The target is a bacterial DUF6876 domain-containing protein.

Target sequence: MSDLLPIASRNQYTDGVQYLAEHGEAYWLIDAIASWQTDPRVSQDAMLQQFQFWTLTVNDDHSARLVCERDEGNVALTQDIPFTDFPLKRVKLYFQNGVVLLPSEY

Starting minibinder sequence: MSKKEVRNMAEKIFEKHREYMKQNPKEAEKVYDEFEAAMNELEQKLKGRISPKLFNEFLFLKAVMLGQMRSLMNFILFDKAQ

Structure prediction before any mutation:
């Protein structure tokens, strides 16, 4: 049960990311990013341990694709998401040193 | 029943419970349980009445929606504990 606590309570995120999560229905996105951190595709990638580029792109049918890049254009993983009610067509987040942040906060 | 109709039914249930949970954070756990029950009821209504392929797609959609609602619930509960 305690290992099911939301990642937001175990990780840090900026005031801007909190605003996005609260008003953009995006707490699940923060949880998704955090949950990837233990996957070997992320945890064993030297570039991703220094900095991660995360992009969510939302399709017209409310499906989405979450992409993690080592650097812009250098895709490390993708995740197809069958549903999201995220209100924007695209959002970019960074992850560094255990913190999720907006590009404008970097 | 079409894929679009099944998705719309699930989305309406999801949106209703998400909005209610946000407006009633002290009841977040109860709202989550009600959402899960409503999705289980929809599952039972669809079982045997839509193609096996569409039903499997619904089960995946249900799992994702439950996960997203759980993320909201858990954040509300831990923010309240602060």
């Amino acid at each position: 049960m305690s290992d099911l606590l939301p990642i937001a309570s175990r990780n840090q995120y900026t005031d801007g990311v909190q605003y996005l999560a609260e008003h953009g229905e995006a707490y699940w996105l923060i949880d998704a990013i955090a949950s990837w951190q233990t996957d070997p595709r992320v945890s064993q990638d030297a570039m991703l341990q220094q900095f991660q580029f995360w992009t969510l792109t939302v399709n017209d049918d409310h499906s989405a694709r979450l992409v993690c890049e080592r650097d812009e254009g250098n895709v490390a993983l993708t995740q197809d998401i069958p549903f999201t009610d995220f209100p924007l067509k695209r959002v970019k987040l960074y992850f560094q040193n255990g913190v999720v942040l907006l590009p404008s906060e970097y | 029943m079409s894929k679009k109709e099944v998705r719309n039914m699930a989305e309406k249930i999801f949106e209703k419970h998400r909005e209610y949970m946000k407006q009633n954070p002290k009841e977040a756990e109860k709202v989550y349980d009600e959402f899960e029950a409503a999705m289980n009821e929809l599952e039972q209504k669809l079982k045997g009445r839509i193609s096996p392929k569409l039903f499997n797609e619904f089960l995946f959609l249900k799992a994702v929606m439950l996960g997203q609602m759980r993320s909201l619930m858990n954040f509300i509960l831990f923010d309240k504990a602060q």

Every structure and outcome described here is a computed prediction, and none rests on a measurement.

The first variant, Glu15Arg/Phe60Ala/Phe75His, gives a large predicted gain over the starting design. On the binder's first helix, Glu15 has no lasting contact, whereas Arg15 lies against target Phe83 and forms a salt bridge with target Asp85. On the third helix, His75 preserves the packing of Phe75 against target Tyr27 and adds a hydrogen bond to it. Ala60 gives up most of the contact that Phe60 makes with target Pro82, and binder Glu11 loses its hydrogen bond to target His62. The new interactions plausibly outweigh these losses, although no single edit can be credited. All three edits are carried forward.

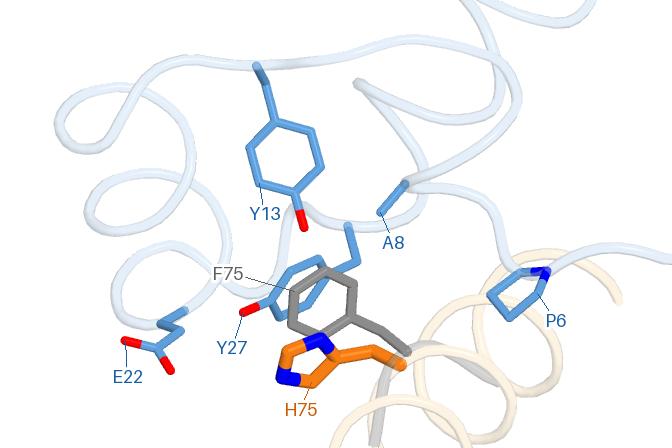
Phe75His near target Tyr13, Glu22 and Tyr27, with the old side chain in gray, the new one in orange and target residues in blue. Dashes in these pictures mark polar contacts in a single prediction; the description keeps to bonds found in a majority of the models.

Glu19Asp leaves predicted binding about level with the best design so far. The shorter side chain on the first helix no longer sits near the like charge of target Glu25, but it finds no new partner, and binder Arg18 stops packing against target Asp85. These effects may cancel, and Glu19 is retained.

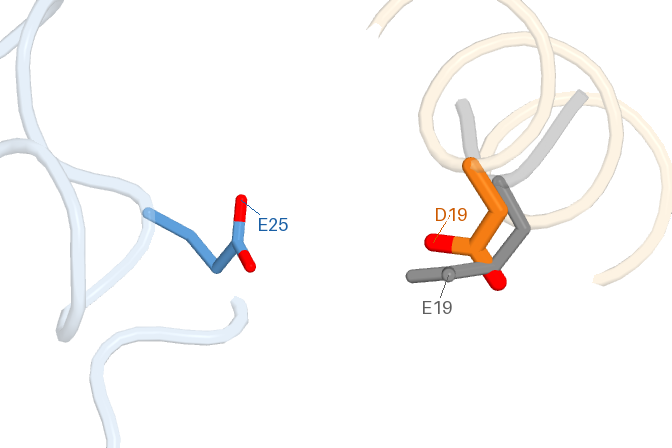
Glu19Asp beside target Glu25.

With Arg7Asn, predicted binding is much weaker. Arg7 reaches from the first helix to hydrogen-bond with the target backbone at Asp61 and Pro82. Asparagine can also donate hydrogen bonds, but here it makes no stable contact and the binder adopts a different pose. The length of arginine therefore seems to help hold this end of the helix in place, and Arg7 stays.

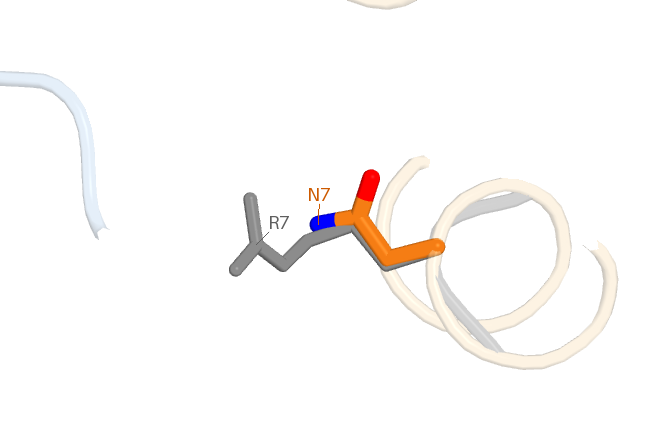
Arg7Asn, with the old binder laid onto the new pose and no target residue near enough to be drawn.

Phe14Tyr/Arg15Met/His75Ile produces a large predicted loss. In the best design so far, binder Phe14 and Arg15 both touch target Phe83, Arg15 pairs with target Asp85, and His75 hydrogen-bonds to target Tyr27. The variant cannot be placed reliably on the target, so its contacts are unknown. Methionine lacks the charge for the salt bridge and the isoleucine side chain cannot hydrogen-bond, which suggests two possible causes. The edits are dropped.

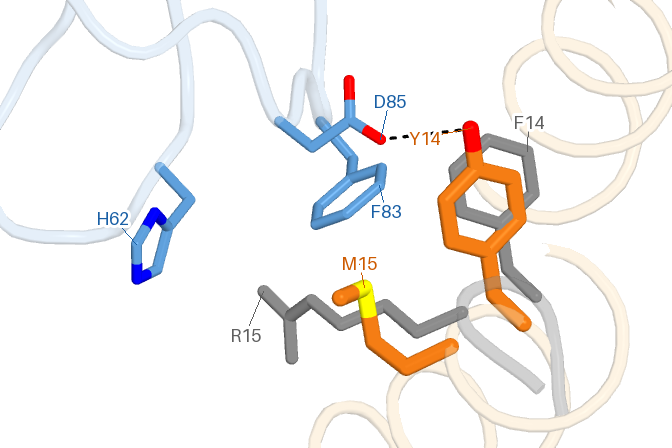
Phe14Tyr and Arg15Met with target His62, Phe83 and Asp85.

Gln68Tyr is predicted to be highly damaging. Gln68, on the third helix, rests against target Trp28 while hydrogen-bonding to the backbone of target Phe83. With tyrosine, no dependable arrangement of the complex emerges. A bulky, rigid ring probably cannot reproduce the fit of the flexible amide, and glutamine is kept.

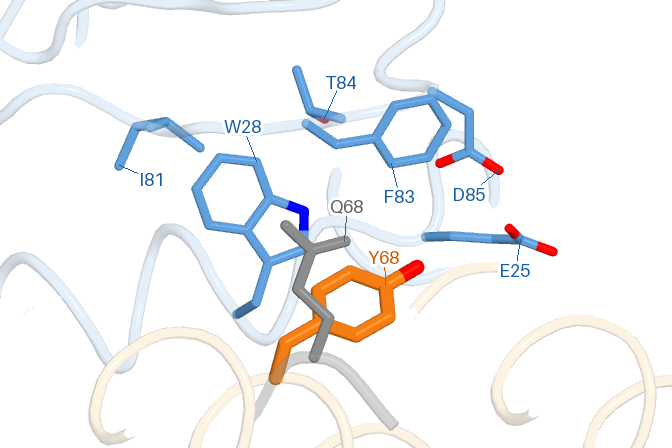
Gln68Tyr among target Glu25, Trp28, Phe83 and Asp85.

Predicted affinity increases with Glu11Ile. Both side chains pack from the first helix against target Phe83, but isoleucine offers the ring a nonpolar surface in place of a charged one. Since Glu11 has already lost its hydrogen bond to target His62, there is probably little to compensate for holding a carboxylate there. Elsewhere, binder Phe78 loses contact with target Pro6. Ile11 joins the three earlier edits in the best design so far.

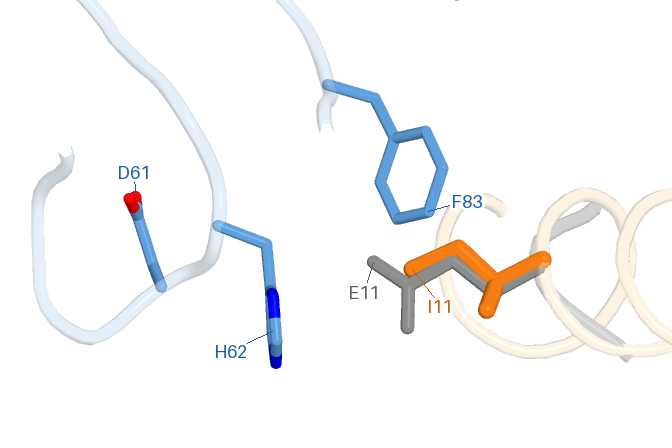
Glu11Ile with target Asp61, His62 and Phe83.

Gln68Ile/Asn74Phe/His75Tyr is expected to hurt binding severely. All three positions lie on the third helix, and the variant has no trustworthy pose from which to read new contacts. Isoleucine cannot replace the side-chain hydrogen bond from Gln68 to the backbone of target Phe83, and tyrosine may fit against target Tyr27 less well than His75 does. Asn74 has no regular contact to lose. The contributions cannot be separated, and none of the edits is kept.

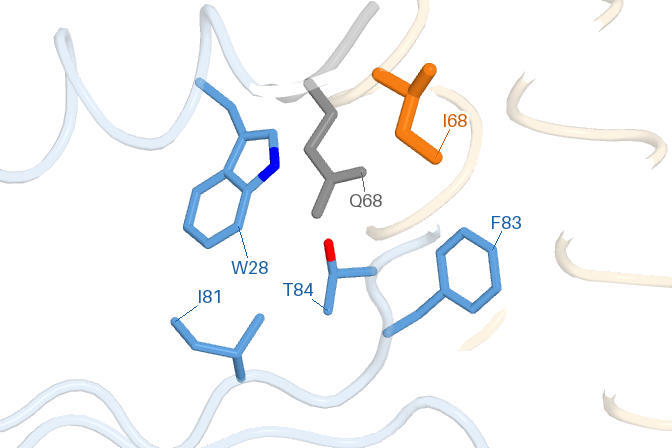
Gln68Ile near target Trp28, Ile81 and Phe83, with the variant laid onto the earlier design's pose.

Arg7Lys/Phe14Tyr/Val64Ala is predicted to be tolerated, with little net change. Lys7 keeps the hydrogen bond to the backbone of target Asp61, though not the one to Pro82. Tyr14 still lies against target Phe83, and Ala64 on the third helix still touches target Pro82. Each replacement thus appears to preserve much of the original role. The result also makes Phe14Tyr a less likely cause of the earlier loss with Arg15Met/His75Ile. The best design so far is unchanged.

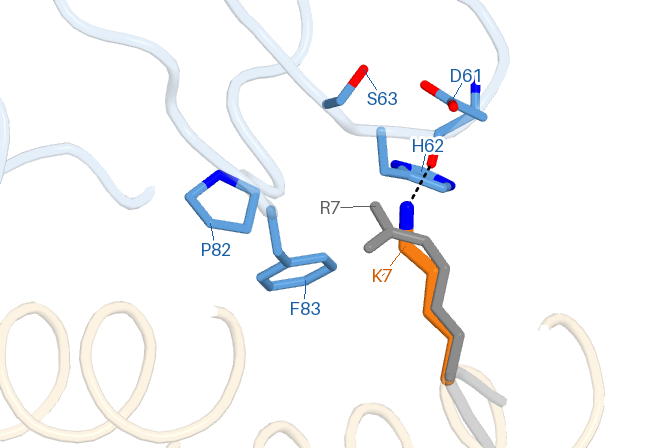
Arg7Lys with target Asp61, His62 and Pro82.

For Arg18Lys/Gln68Tyr/Ser71Thr, predicted affinity decreases sharply. Lys18, on the first helix, keeps the salt bridges to target Glu25 and Asp85 but loses packing against the latter. Thr71, on the third, keeps serine's hydrogen bond to target Asp31 and its contact with Tyr27, but no longer touches target Trp28. Tyr68 packs against that tryptophan and hydrogen-bonds to target Glu25 instead of the Phe83 backbone, while binder Glu19 moves near the like charge of Glu25. Because Gln68Tyr alone gives a large predicted loss, it is the likeliest cause here. The variant is set aside.

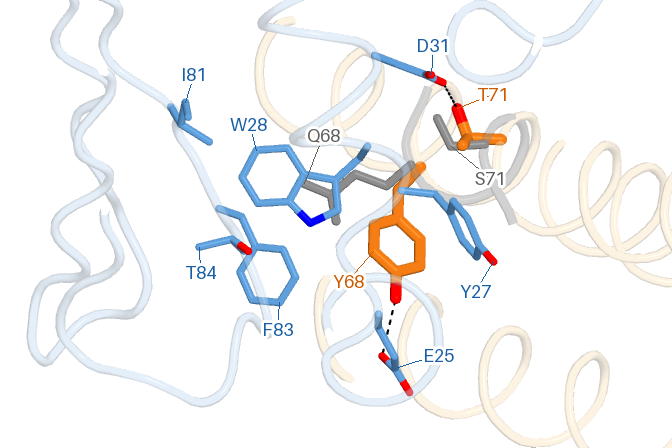
Ser71Thr and Gln68Tyr with target Glu25, Tyr27, Trp28, Asp31 and Phe83.

Arg15Glu, which restores the starting residue, makes predicted binding much weaker. The salt bridge to target Asp85 is replaced by two negative charges close together, and binder Arg18 also loses its packing against that aspartate. This single edit shows that the acidic target loop favors arginine over glutamate, and suggests that Glu15Arg contributes to the gain in the first variant. Arg15 remains.

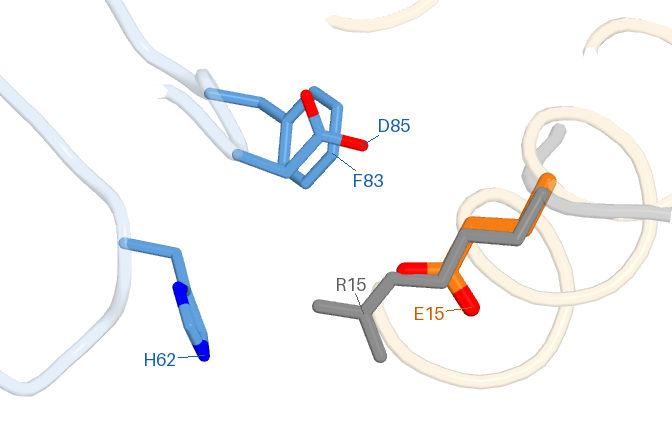
Arg15Glu beside target His62, Phe83 and Asp85.

Lys22Arg/Leu72Tyr/His75Phe brings a predicted loss. On the first helix, Arg22 fails to maintain the salt bridge that Lys22 makes with target Glu25. On the third, Tyr72 packs against target Tyr27, which Leu72 only grazes. Phe75 touches target Arg10, Glu22 and Tyr27 and hydrogen-bonds to Arg10 through its own backbone, but lacks histidine's hydrogen bond to Tyr27. The added contacts apparently do not repay the polar interactions given up, and the edits are not carried forward.

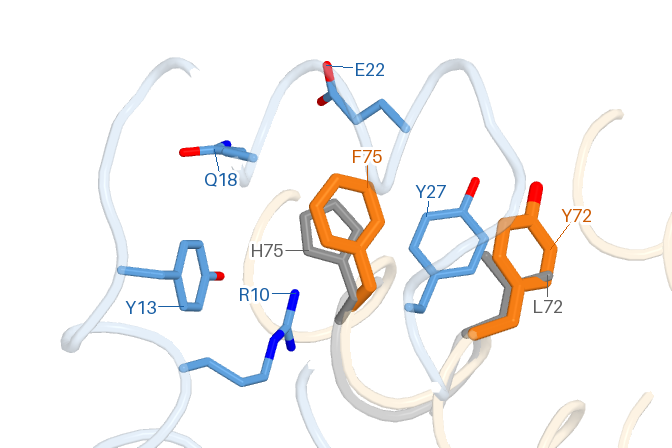
His75Phe and Leu72Tyr with target Arg10, Glu22 and Tyr27.

Arg18Lys/Val64Leu/Asn74Arg is expected to hurt. Lys18 again retains its salt bridges while losing packing against target Asp85. Leu64 extends valine's contact with target Pro82 to Ile81 and Phe83, and Arg74 newly reaches target Pro6. Meanwhile, binder Leu61 loses contact with target Phe83, and target Glu25 gains packing from binder Lys22 but also the nearby negative charge of Glu19. The larger leucine may disturb its neighbors, though the contacts identify no clear cause. The variant is not kept.

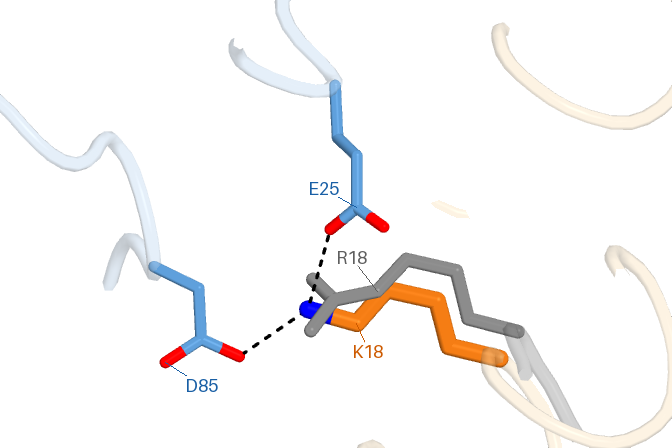
Arg18Lys with target Glu25 and Asp85.

Asn74Asp makes essentially no difference to predicted affinity. Asparagine has no persistent partner here, while aspartate brings a negative charge near target Asp31. Any repulsion seems to cost little, perhaps because the position is peripheral to the interface. Asn74 is retained.

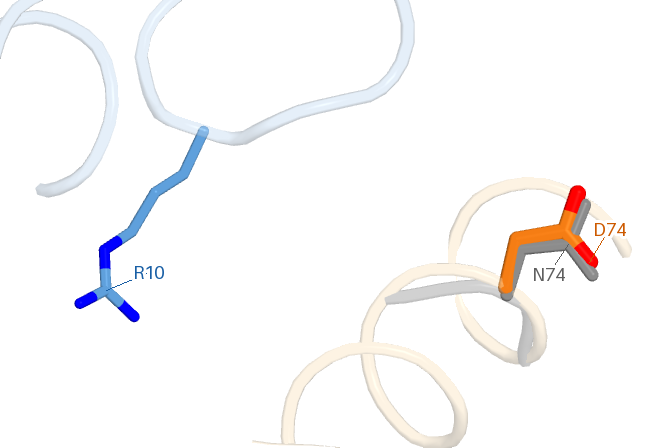
Asn74Asp with target Arg10.

With Arg15Lys, predicted affinity decreases. Lysine touches target Asp85 but does not form arginine's salt bridge. Binder Arg18 also loses its packing against Asp85, as does binder Leu61 against target Pro82. Positive charge alone thus seems insufficient, and the reach and broad hydrogen-bonding group of arginine probably matter too. The predicted loss is smaller than with glutamate, as expected when the charge is preserved, and arginine stays.

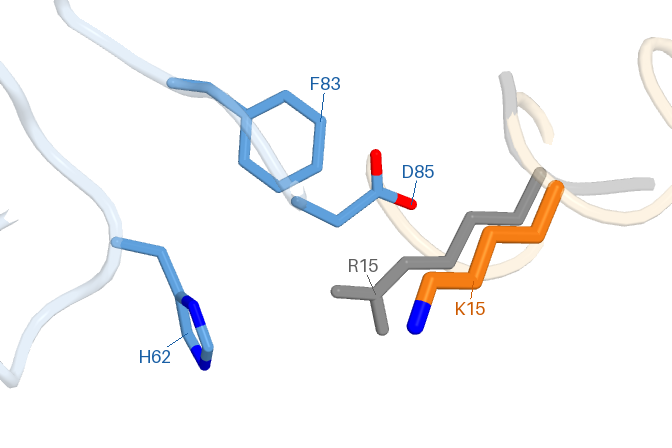
Arg15Lys near target His62, Phe83 and Asp85.

Arg7Leu/Lys53Glu/His75Arg is predicted to be very damaging. Leu7 loses the hydrogen bonds to the target backbone, and the binder settles into another pose. There, Glu53 on the third helix pairs with target Arg41, whereas Lys53 has no partner, and Arg75 forms salt bridges with target Glu25 and Asp85 in place of histidine's contacts with Tyr27. New salt bridges evidently need not improve a design when the original arrangement is lost. The shift resembles that with Arg7Asn, which points to position 7 without isolating it. All three edits are dropped.

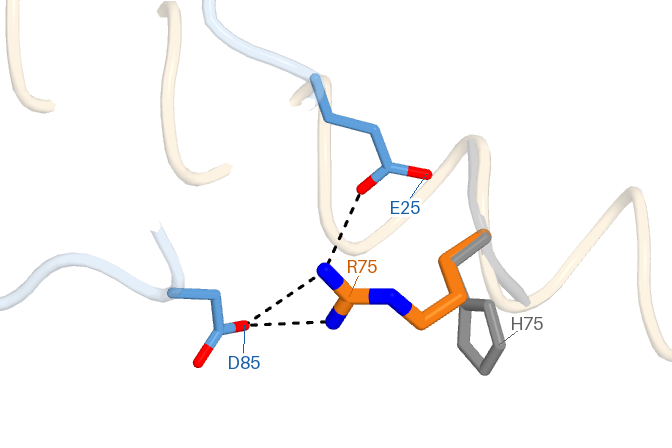
His75Arg with target Glu25 and Asp85, the old binder laid onto the new pose.

Phe78Glu is predicted to be neutral. Phe78, near the end of the third helix, has no lasting contact in the best design so far, while glutamate forms a salt bridge with target Arg10. An ion pair at the edge of an interface competes with water, which may explain why it adds so little. The edit is not adopted.

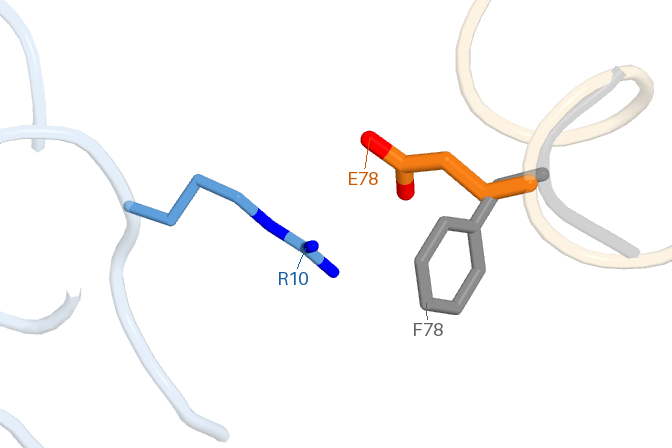
Phe78Glu beside target Arg10.

Arg7Asn/Arg15His/Ala60Phe results in a large predicted loss. The binder changes pose, Asn7 makes none of arginine's bonds to the target backbone, and His15 lies against target Phe83 without pairing with Asp85. Phe60 meets target Ser35, Trp36 and Asp39, whereas Ala60 only brushes target Pro82. Arg7Asn alone could account for a loss of this size, so the variant says little about position 60. It is not carried forward.

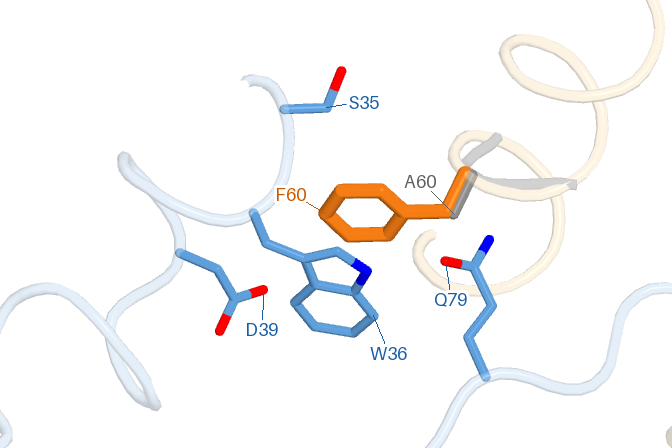
Ala60Phe with target Ser35, Trp36 and Asp39, the old binder laid onto the new pose.

The best design overall is Glu11Ile/Glu15Arg/Phe60Ala/Phe75His. Its predicted binding is much stronger than that of the starting design, and its interface is modelled with confidence.

Final sequence: MSKKEVRNMAIKIFRKHREYMKQNPKEAEKVYDEFEAAMNELEQKLKGRISPKLFNEFLALKAVMLGQMRSLMNHILFDKAQ

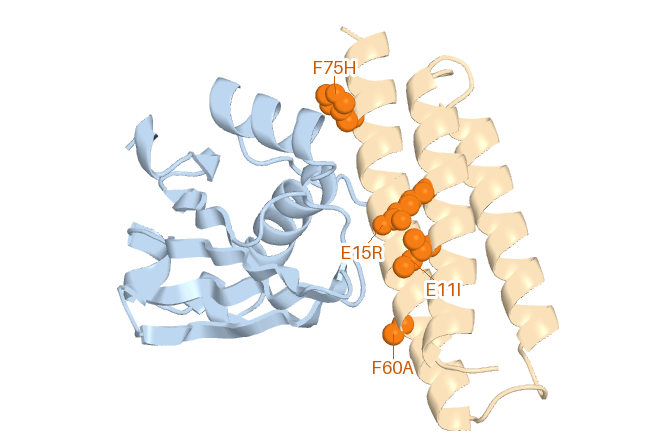
The final complex, with the target in pale blue, the binder in pale orange and the side chains that differ from the start as orange spheres.

Against this target, the predictions favor a largely nonpolar surface around the target loop residues Pro82 and Phe83, supplied by binder Ile11, Phe14, Leu61, Val64 and Met65. Isoleucine is preferred to glutamate at position 11, while Tyr14 and Ala64 are tolerated together with Lys7. Beside this patch, target Glu25 and Asp85 are met by the positive side chains of binder Arg15, Arg18 and Lys22, with arginine preferred to lysine at position 15. Binder position 7 appears to need a long hydrogen-bond donor, arginine or lysine, to reach the target backbone. On the third helix, the favored arrangement has Gln68 bonding to the backbone of target Phe83, Ser71 to target Asp31 and His75 to target Tyr27, although positions 71 and 75 are never edited alone.

The predictions argue against a negative charge at binder position 15, a short or nonpolar side chain at position 7, and tyrosine at position 68. The single edits at positions 19, 74 and 78 change little, and extra contacts elsewhere are not expected to make up for losing the hydrogen bonds and salt bridges that surround the nonpolar patch.